The target is a DUF2249 domain-containing protein from Candidatus Thioglobus, possibly a single domain of it, and the binder is an antibody Fv.

Target sequence: MQEIDVRDFPPCEPLEISLKAAQALQGVERVKIIHKQIPYPLFEMLKTQGFKYTLEEKSANLFHVIISKG

Starting design: VH: DVKLVESGGGLVKLGGSLKLSCAASGFTGLYYLDSWVRQTPEKRLELVAVIEDESGLTYYPDTVKGRFTISRDNAQNTLYLQMSSLKSEDTALYYCARFVFLLDGFEAYWGQGTTLTVSS VL: DVVMTQTPLSLPVSLGDQASISCRSSQSLDDGYGDDRLHWYLQKPGQSPKLLIYKASNRASGVPDRFSGSGSGTDFTLKISRVEAEDLGVYFCSQTRQIRPTFGGGTKLEIK

The two are predicted to dock like this:
Amino acid sequence: MQEIDVRDFPPCEPLEISLKAAQALQGVERVKIIHKQIPYPLFEMLKTQGFKYTLEEKSANLFHVIISKG
Amino acid sequence: DVKLVESGGGLVKLGGSLKLSCAASGFTGLYYLDSWVRQTPEKRLELVAVIEDESGLTYYPDTVKGRFTISRDNAQNTLYLQMSSLKSEDTALYYCARFVFLLDGFEAYWGQGTTLTVSS
Amino acid sequence: DVVMTQTPLSLPVSLGDQASISCRSSQSLDDGYGDDRLHWYLQKPGQSPKLLIYKASNRASGVPDRFSGSGSGTDFTLKISRVEAEDLGVYFCSQTRQIRPTFGGGTKLEIK
Repeated sequence: MQEIDVRDFPPCEPLEISLKAAQALQGVERVKIIHKQIPYPLFEMLKTQGFKYTLEEKSANLFHVIISKG
Repeated sequence: DVKLVESGGGLVKLGGSLKLSCAASGFTGLYYLDSWVRQTPEKRLELVAVIEDESGLTYYPDTVKGRFTISRDNAQNTLYLQMSSLKSEDTALYYCARFVFLLDGFEAYWGQGTTLTVSS
Repeated sequence: DVVMTQTPLSLPVSLGDQASISCRSSQSLDDGYGDDRLHWYLQKPGQSPKLLIYKASNRASGVPDRFSGSGSGTDFTLKISRVEAEDLGVYFCSQTRQIRPTFGGGTKLEIK
């Protein structure tokens, strides 16, 4: 499973990177995106495009979003 | 419009068990958390269980961990709280709540509450 | 866990007065998108909590403009410019910066 860390990017880039990674998924592939906060804008976009996701809070500033095609 | 209705409260002996239900109506297509929040006789609000929208991942404070279990039946649109090993400090008004998260907004829906009394 | 501390615990006022309630968090509530995930609720006697202010300063639907929220980071304030009888009850602040929400201890707004 590919992991992409977006914690240190400027405000607009984590969403764009996450969506690009999701759109590149094939078959049963999954990708983990590592965020420093709950990525609210991402969830609505993922649902709208038919992706599945899970959110896991690892610590106060460490969140894992795992994305799959569904 | 989301509507939440709790049921199942009552009087229970120390060490007993009880299951609360929350019937939800209305559709939420956005990211949300379902939860149980209790209000103590001192009027303090305490979250006792959370279940996440997609993952079904659950969280509990240490005060109830191992004794309370939140669950959700998506086919019946019903949230549950199974409580066991009840203590006097569990006496409270239990609310079912749904918190809806948006970048530009936030919504909170609360039921009317159901009362649990734990007697010695 | 994020600890929310409200002051005062009780706030007696006369109708028409301005009221001010403080809420502090043990950690920053900045959500990384320019907002603070701090919310205010009013619980009127015999009722469930109802959302007043979300994300520090935004009034929920139907909330009169005499209610205003301000602050950022760890320090937040709710103000009522002219208290009316329907404003009586207990005010709670709450954070949703973390997945598990936590609540302040409450401030009872009461006449006199």

The site runs from a loop carrying Lys36 to Pro39, through a helical stretch bearing Tyr40, Phe43, Glu44 and Lys47, to a strand spanning Tyr53 to Glu57. Numbering is sequential along each chain and follows no antibody scheme. All structures and outcomes here are computed, and none is measured.

The first variant changes light-chain arginine 37 to glycine and isoleucine 99 to alanine. The arginine rests against target Tyr40, while the isoleucine lies on target Leu55 and Glu57, hydrogen-bonding to the latter through its backbone. Predicted engagement is reduced relative to the starting design. No reliable pose emerges, but both substitutions plausibly remove useful packing surface.

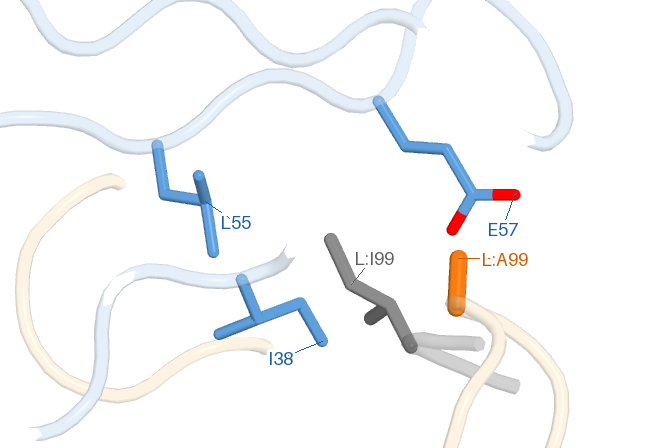
Light-chain isoleucine 99 to alanine, laid onto the earlier pose, with the old side chain gray, the new one orange and target Ile38, Leu55 and Glu57 blue. In every panel, a dashed line is a polar contact in that particular model; the description keeps to bonds found in a majority of the models.

The next variant pairs heavy-chain tyrosine 31 to glutamate with light-chain tyrosine 33 to phenylalanine. The former ring touches target Phe43 and Tyr53, the latter target Pro39 and Pro41. The pair renders the binder far less sticky in the prediction. Its placement is uncertain, and either the charge beside aromatic rings or the missing light-chain hydroxyl could be responsible.

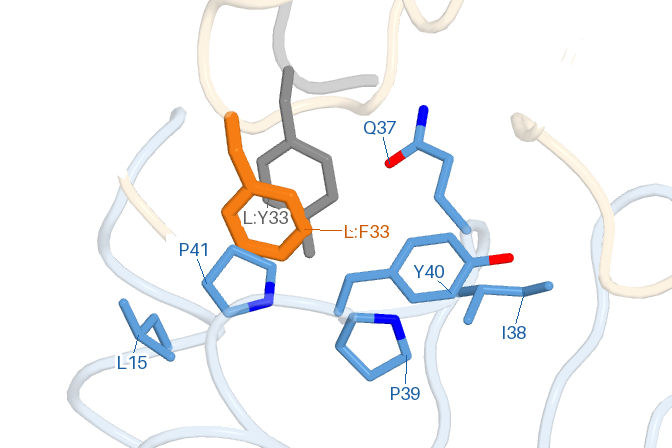
Light-chain tyrosine 33 to phenylalanine, with target Pro39, Tyr40 and Pro41.

Heavy-chain tyrosine 31 to valine comes with heavy-chain aspartate 53 to asparagine, altering the same aromatic contact and a salt bridge to target Lys47. After these substitutions, the computed affinity is lower. The contacts are unresolved, though valine has less reach than tyrosine and asparagine lacks the charge for a salt bridge.

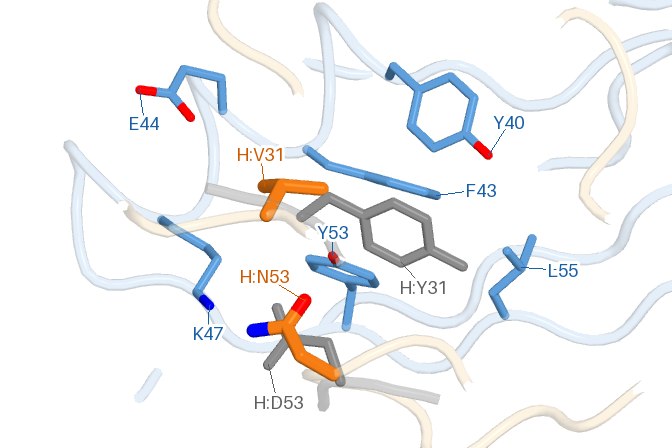
Heavy-chain tyrosine 31 to valine and aspartate 53 to asparagine, with target Phe43, Lys47 and Tyr53.

Light-chain isoleucine 99 to phenylalanine replaces the residue lying on target Leu55 and Glu57. The modelled interface becomes neither clearly stronger nor weaker, so the starting design remains the running best. The ring meets target Ile38 instead. New heavy-chain contacts with target Tyr40, Glu44 and Leu55 may offset losses that include the hydrogen bonds of light-chain Arg97.

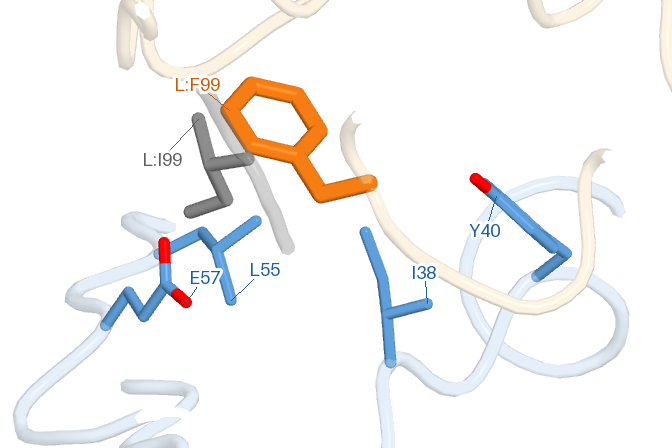
Light-chain isoleucine 99 to phenylalanine, with target Ile38, Leu55 and Glu57.

Heavy-chain glutamate 54 to aspartate and light-chain tyrosine 33 to glutamate alter residues touching target Tyr53 and target Pro39 and Pro41, respectively. The predicted bond is far weaker than in the running best. No dependable structure results, but a carboxylate is probably a poor substitute for an aromatic face against proline rings.

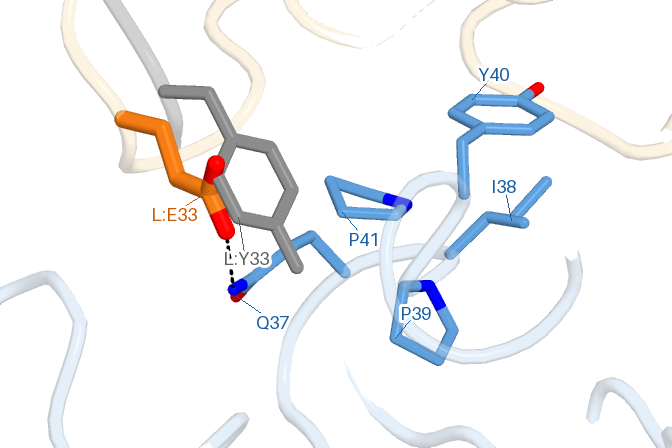
Light-chain tyrosine 33 to glutamate, with target Pro39, Tyr40 and Pro41.

Heavy-chain tyrosine 31 to aspartate, made alone, changes the partner of target Phe43 and Tyr53. Computationally, this variant binds very unfavorably compared with the running best. Although the pose is undetermined, the loss belongs to this substitution, suggesting that the aromatic patch needs a broad, largely nonpolar neighbor.

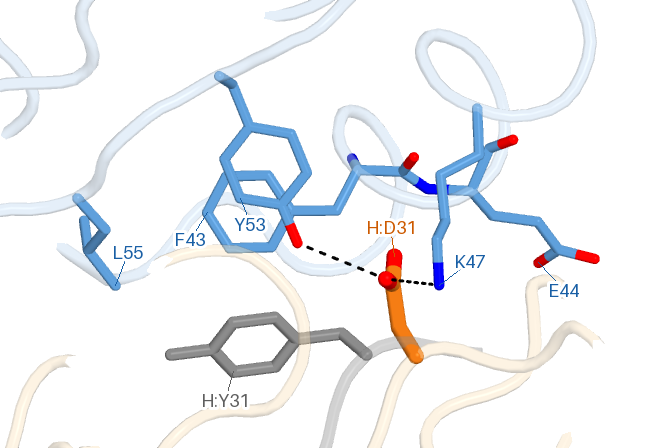
Heavy-chain tyrosine 31 to aspartate, with target Phe43, Tyr53 and Leu55.

Another variant joins heavy-chain tyrosine 31 to aspartate with heavy-chain leucine 103 to phenylalanine, where the leucine touches target Pro41. Predicted engagement is greatly reduced, with no trustworthy pose. The aspartate could account for this alone, and the phenylalanine does not rescue it.

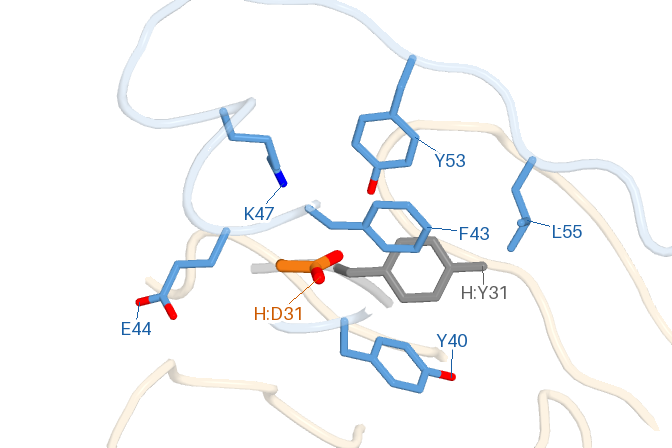
Heavy-chain tyrosine 31 to aspartate, with target Tyr40, Phe43 and Tyr53.

Heavy-chain glycine 56 to aspartate accompanies light-chain glutamine 98 to leucine. The glycine has no persistent target contact, while the glutamine lies against target Glu57 and hydrogen-bonds to the backbone of target Ala60. The pair is predicted to make the binder stickier, and this variant becomes the running best. The leucine packs against both target residues, and heavy-chain Glu52 gains a hydrogen bond to the backbone of target Leu55. Nonpolar packing may explain the gain, though the aspartate, also without a steady contact, could act indirectly.

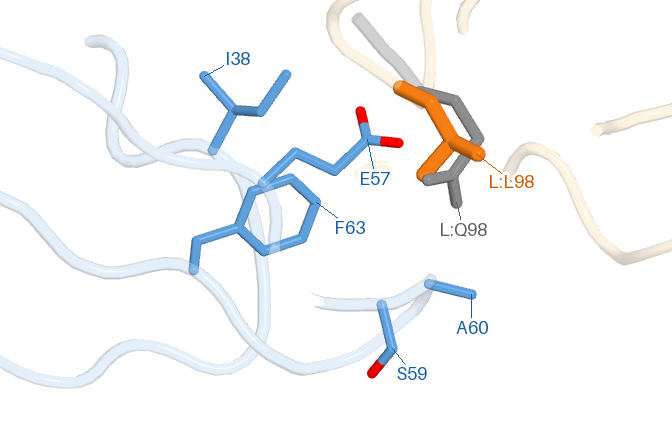
Light-chain glutamine 98 to leucine, with target Glu57, Ala60 and Phe63.

On this background come heavy-chain leucine 30 to histidine and glutamate 52 to valine. The leucine's backbone hydrogen-bonds to target Lys47, and the glutamate, besides its new hydrogen bond, touches target Thr54 and Leu55. The expected affinity is far lower. The geometry is unsettled, but valine's side chain cannot hydrogen-bond to the strand, which may contribute.

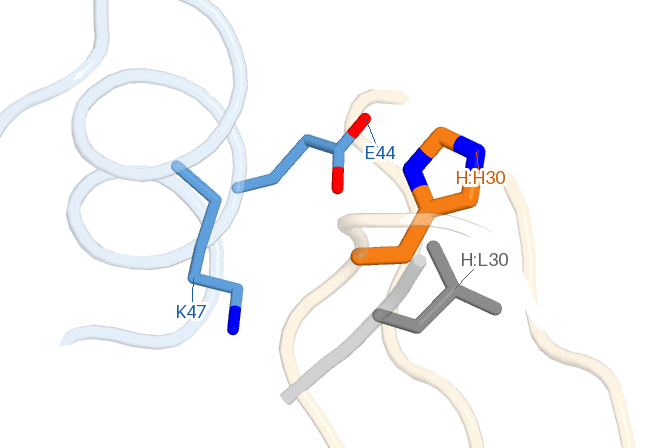
Heavy-chain leucine 30 to histidine, with target Glu44 and Lys47.

Heavy-chain leucine 103 to valine is combined with light-chain tyrosine 33 to glutamate. Both old residues touch target Pro41, and the tyrosine also covers target Gln37, Pro39 and Tyr40. The modelled interface becomes much weaker. The valine's backbone hydrogen-bonds to target Glu44 and the glutamate to the backbone of target Cys12, apparently poor compensation for the lost packing around the prolines.

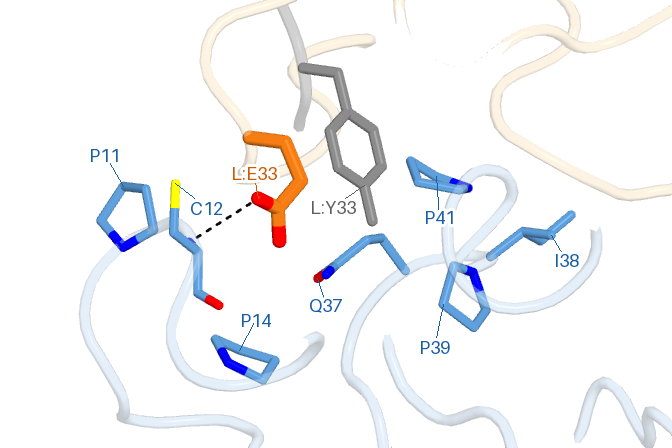
Light-chain tyrosine 33 to glutamate, with target Cys12, Pro39 and Pro41.

Light-chain arginine 37 to glutamine changes a neighbor of target Tyr40. The predicted bond is stronger than in the running best, and the substitution is carried forward. Glutamine keeps the contact, while target Tyr40 gains heavy-chain Tyr31 as a partner and loses light-chain Tyr33. A shorter, neutral side chain may let the ring settle better while still offering support that glycine cannot.

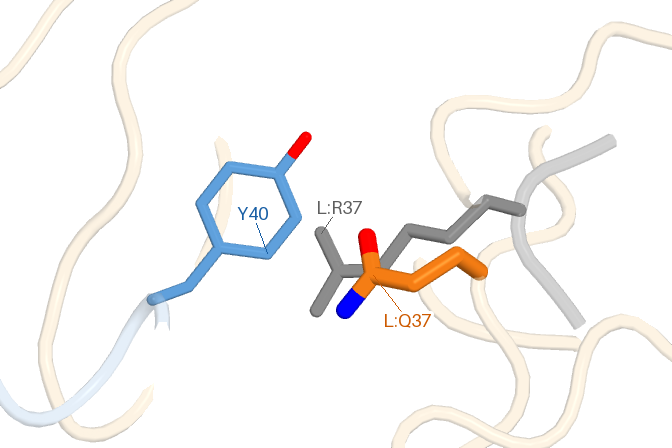
Light-chain arginine 37 to glutamine, with target Tyr40.

Heavy-chain glutamate 54 to phenylalanine is paired with light-chain arginine 100 to proline. The glutamate now forms a salt bridge with target Lys47, whereas the arginine has no lasting target contact. Computationally, the variant binds much less favorably, and it cannot be placed with confidence. Loss of the charge pair or a loop distorted by proline could explain this.

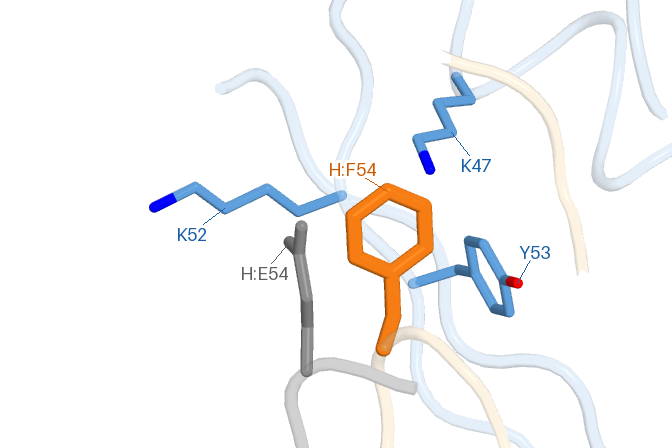
Heavy-chain glutamate 54 to phenylalanine, with target Lys47, Lys52 and Tyr53.

Heavy-chain leucine 102 to glycine and leucine 103 to isoleucine alter adjacent residues. The first only grazes target Glu44; the second touches target Pro41, Glu44 and Met45, with a backbone hydrogen bond to Glu44. Predicted engagement is improved, and both substitutions enter the running best. Glycine remains marginal, and isoleucine keeps all but the proline contact. The contacts do not explain the gain, which may reflect loop shape.

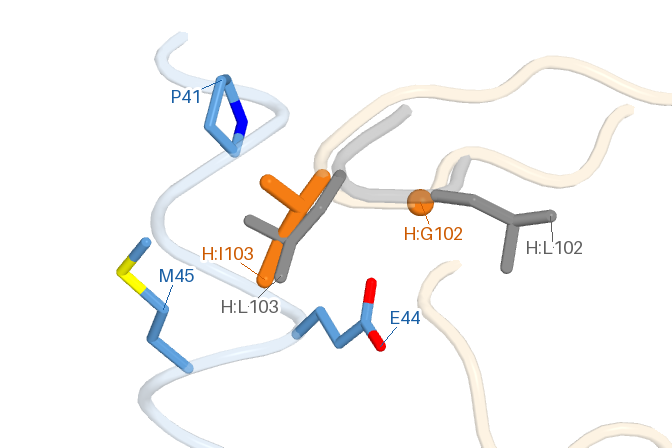
Heavy-chain leucine 102 to glycine and leucine 103 to isoleucine, with target Pro41, Glu44 and Met45.

Light-chain aspartate 36 to histidine comes with light-chain arginine 97 to asparagine. The aspartate has no stable target partner, but the arginine lies along target Gln37 and hydrogen-bonds to target Asn61 and the backbones of target Lys36 and Ala60. The modelled binder is far less sticky. Asparagine merely brushes target Gln37 and Ile38, probably being too short to bridge the loops, and neighboring light-chain Leu98 and Ile99 lose packing.

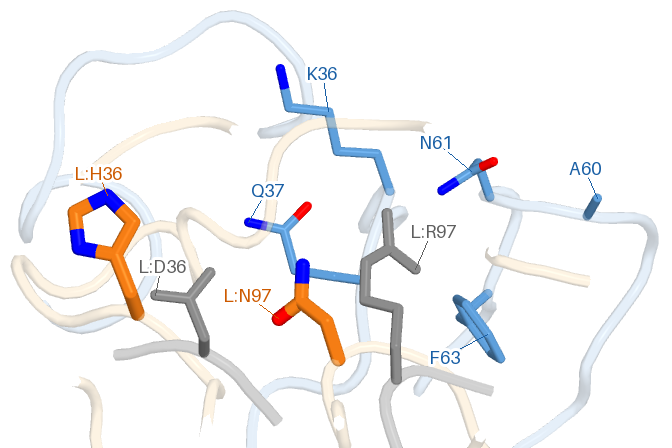
Light-chain aspartate 36 to histidine and arginine 97 to asparagine, with target Lys36, Gln37, Ala60 and Asn61.

Light-chain isoleucine 99 to phenylalanine recurs on the current background, where the isoleucine still holds target Leu55 and Glu57. The computed affinity is far lower. The ring only skims target Ile38 and Glu57, and heavy-chain Leu57 and Tyr59 lose their hold on the target strand, despite new polar contacts elsewhere. The substitutions adopted meanwhile may leave less freedom to accommodate a ring that was tolerated earlier.

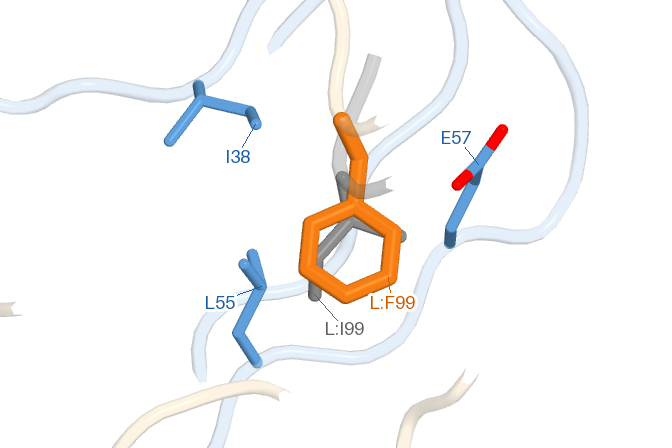
Light-chain isoleucine 99 to phenylalanine, with target Ile38, Leu55 and Glu57.

Heavy-chain tyrosine 31 to asparagine accompanies light-chain aspartate 31 to glutamate. The tyrosine sits among target Tyr40, Phe43 and Tyr53, while the aspartate scarcely reaches target Gln37 and Ile38. The predicted bond is far weaker than in the running best. No clear pose is available, but loss of the aromatic packing seems the likelier cause.

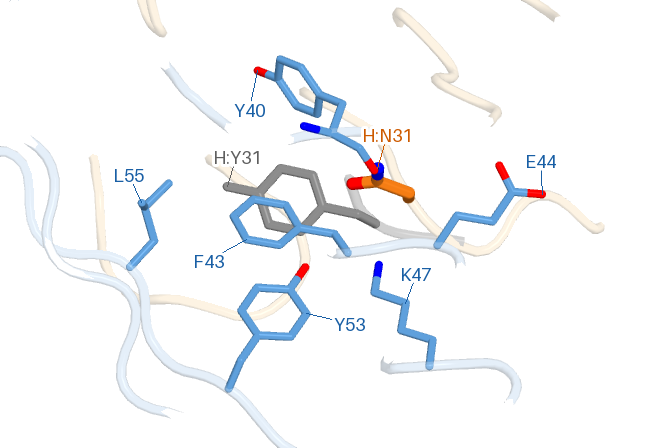
Heavy-chain tyrosine 31 to asparagine, with target Tyr40, Phe43 and Tyr53.

The best design overall carries heavy-chain Asp56, Gly102 and Ile103 with light-chain Gln37 and Leu98. It is predicted to bind far better than the start, through a confidently modelled interface.

Final design: VH: DVKLVESGGGLVKLGGSLKLSCAASGFTGLYYLDSWVRQTPEKRLELVAVIEDESDLTYYPDTVKGRFTISRDNAQNTLYLQMSSLKSEDTALYYCARFVFGIDGFEAYWGQGTTLTVSS VL: DVVMTQTPLSLPVSLGDQASISCRSSQSLDDGYGDDQLHWYLQKPGQSPKLLIYKASNRASGVPDRFSGSGSGTDFTLKISRVEAEDLGVYFCSQTRLIRPTFGGGTKLEIK

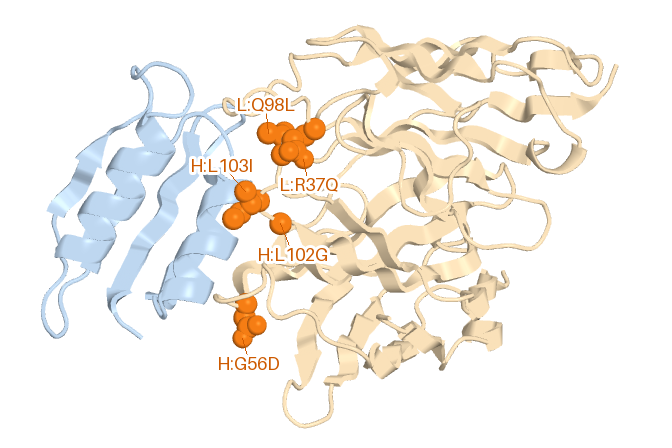
The final complex, with the target pale blue, the binder pale orange and side chains that differ from the start as orange spheres.

The predictions favor a binder that meets this target's rings with rings: heavy-chain Tyr31 against target Tyr40, Phe43 and Tyr53, and light-chain Tyr33 against target Pro39 and Pro41. Beside target Tyr40, they prefer glutamine to arginine at light-chain position 37. Aliphatic side chains suit the flanks, with light-chain Leu98 and Ile99 along target Leu55, Glu57 and Ala60, and heavy-chain Ile103 on target Glu44 and Met45. The favored polar anchors are acidic heavy-chain Asp53 and Glu54 at target Lys47, and the long light-chain Arg97 between the target's loops.

The predictions disfavor small or acidic replacements for either tyrosine, removal of the polar anchors or of heavy-chain Glu52, and a bulky ring at light-chain position 99 in the improved interface. Only heavy-chain position 31 and light-chain positions 37 and 99 are tested singly, so the other preferences remain inferences from paired substitutions.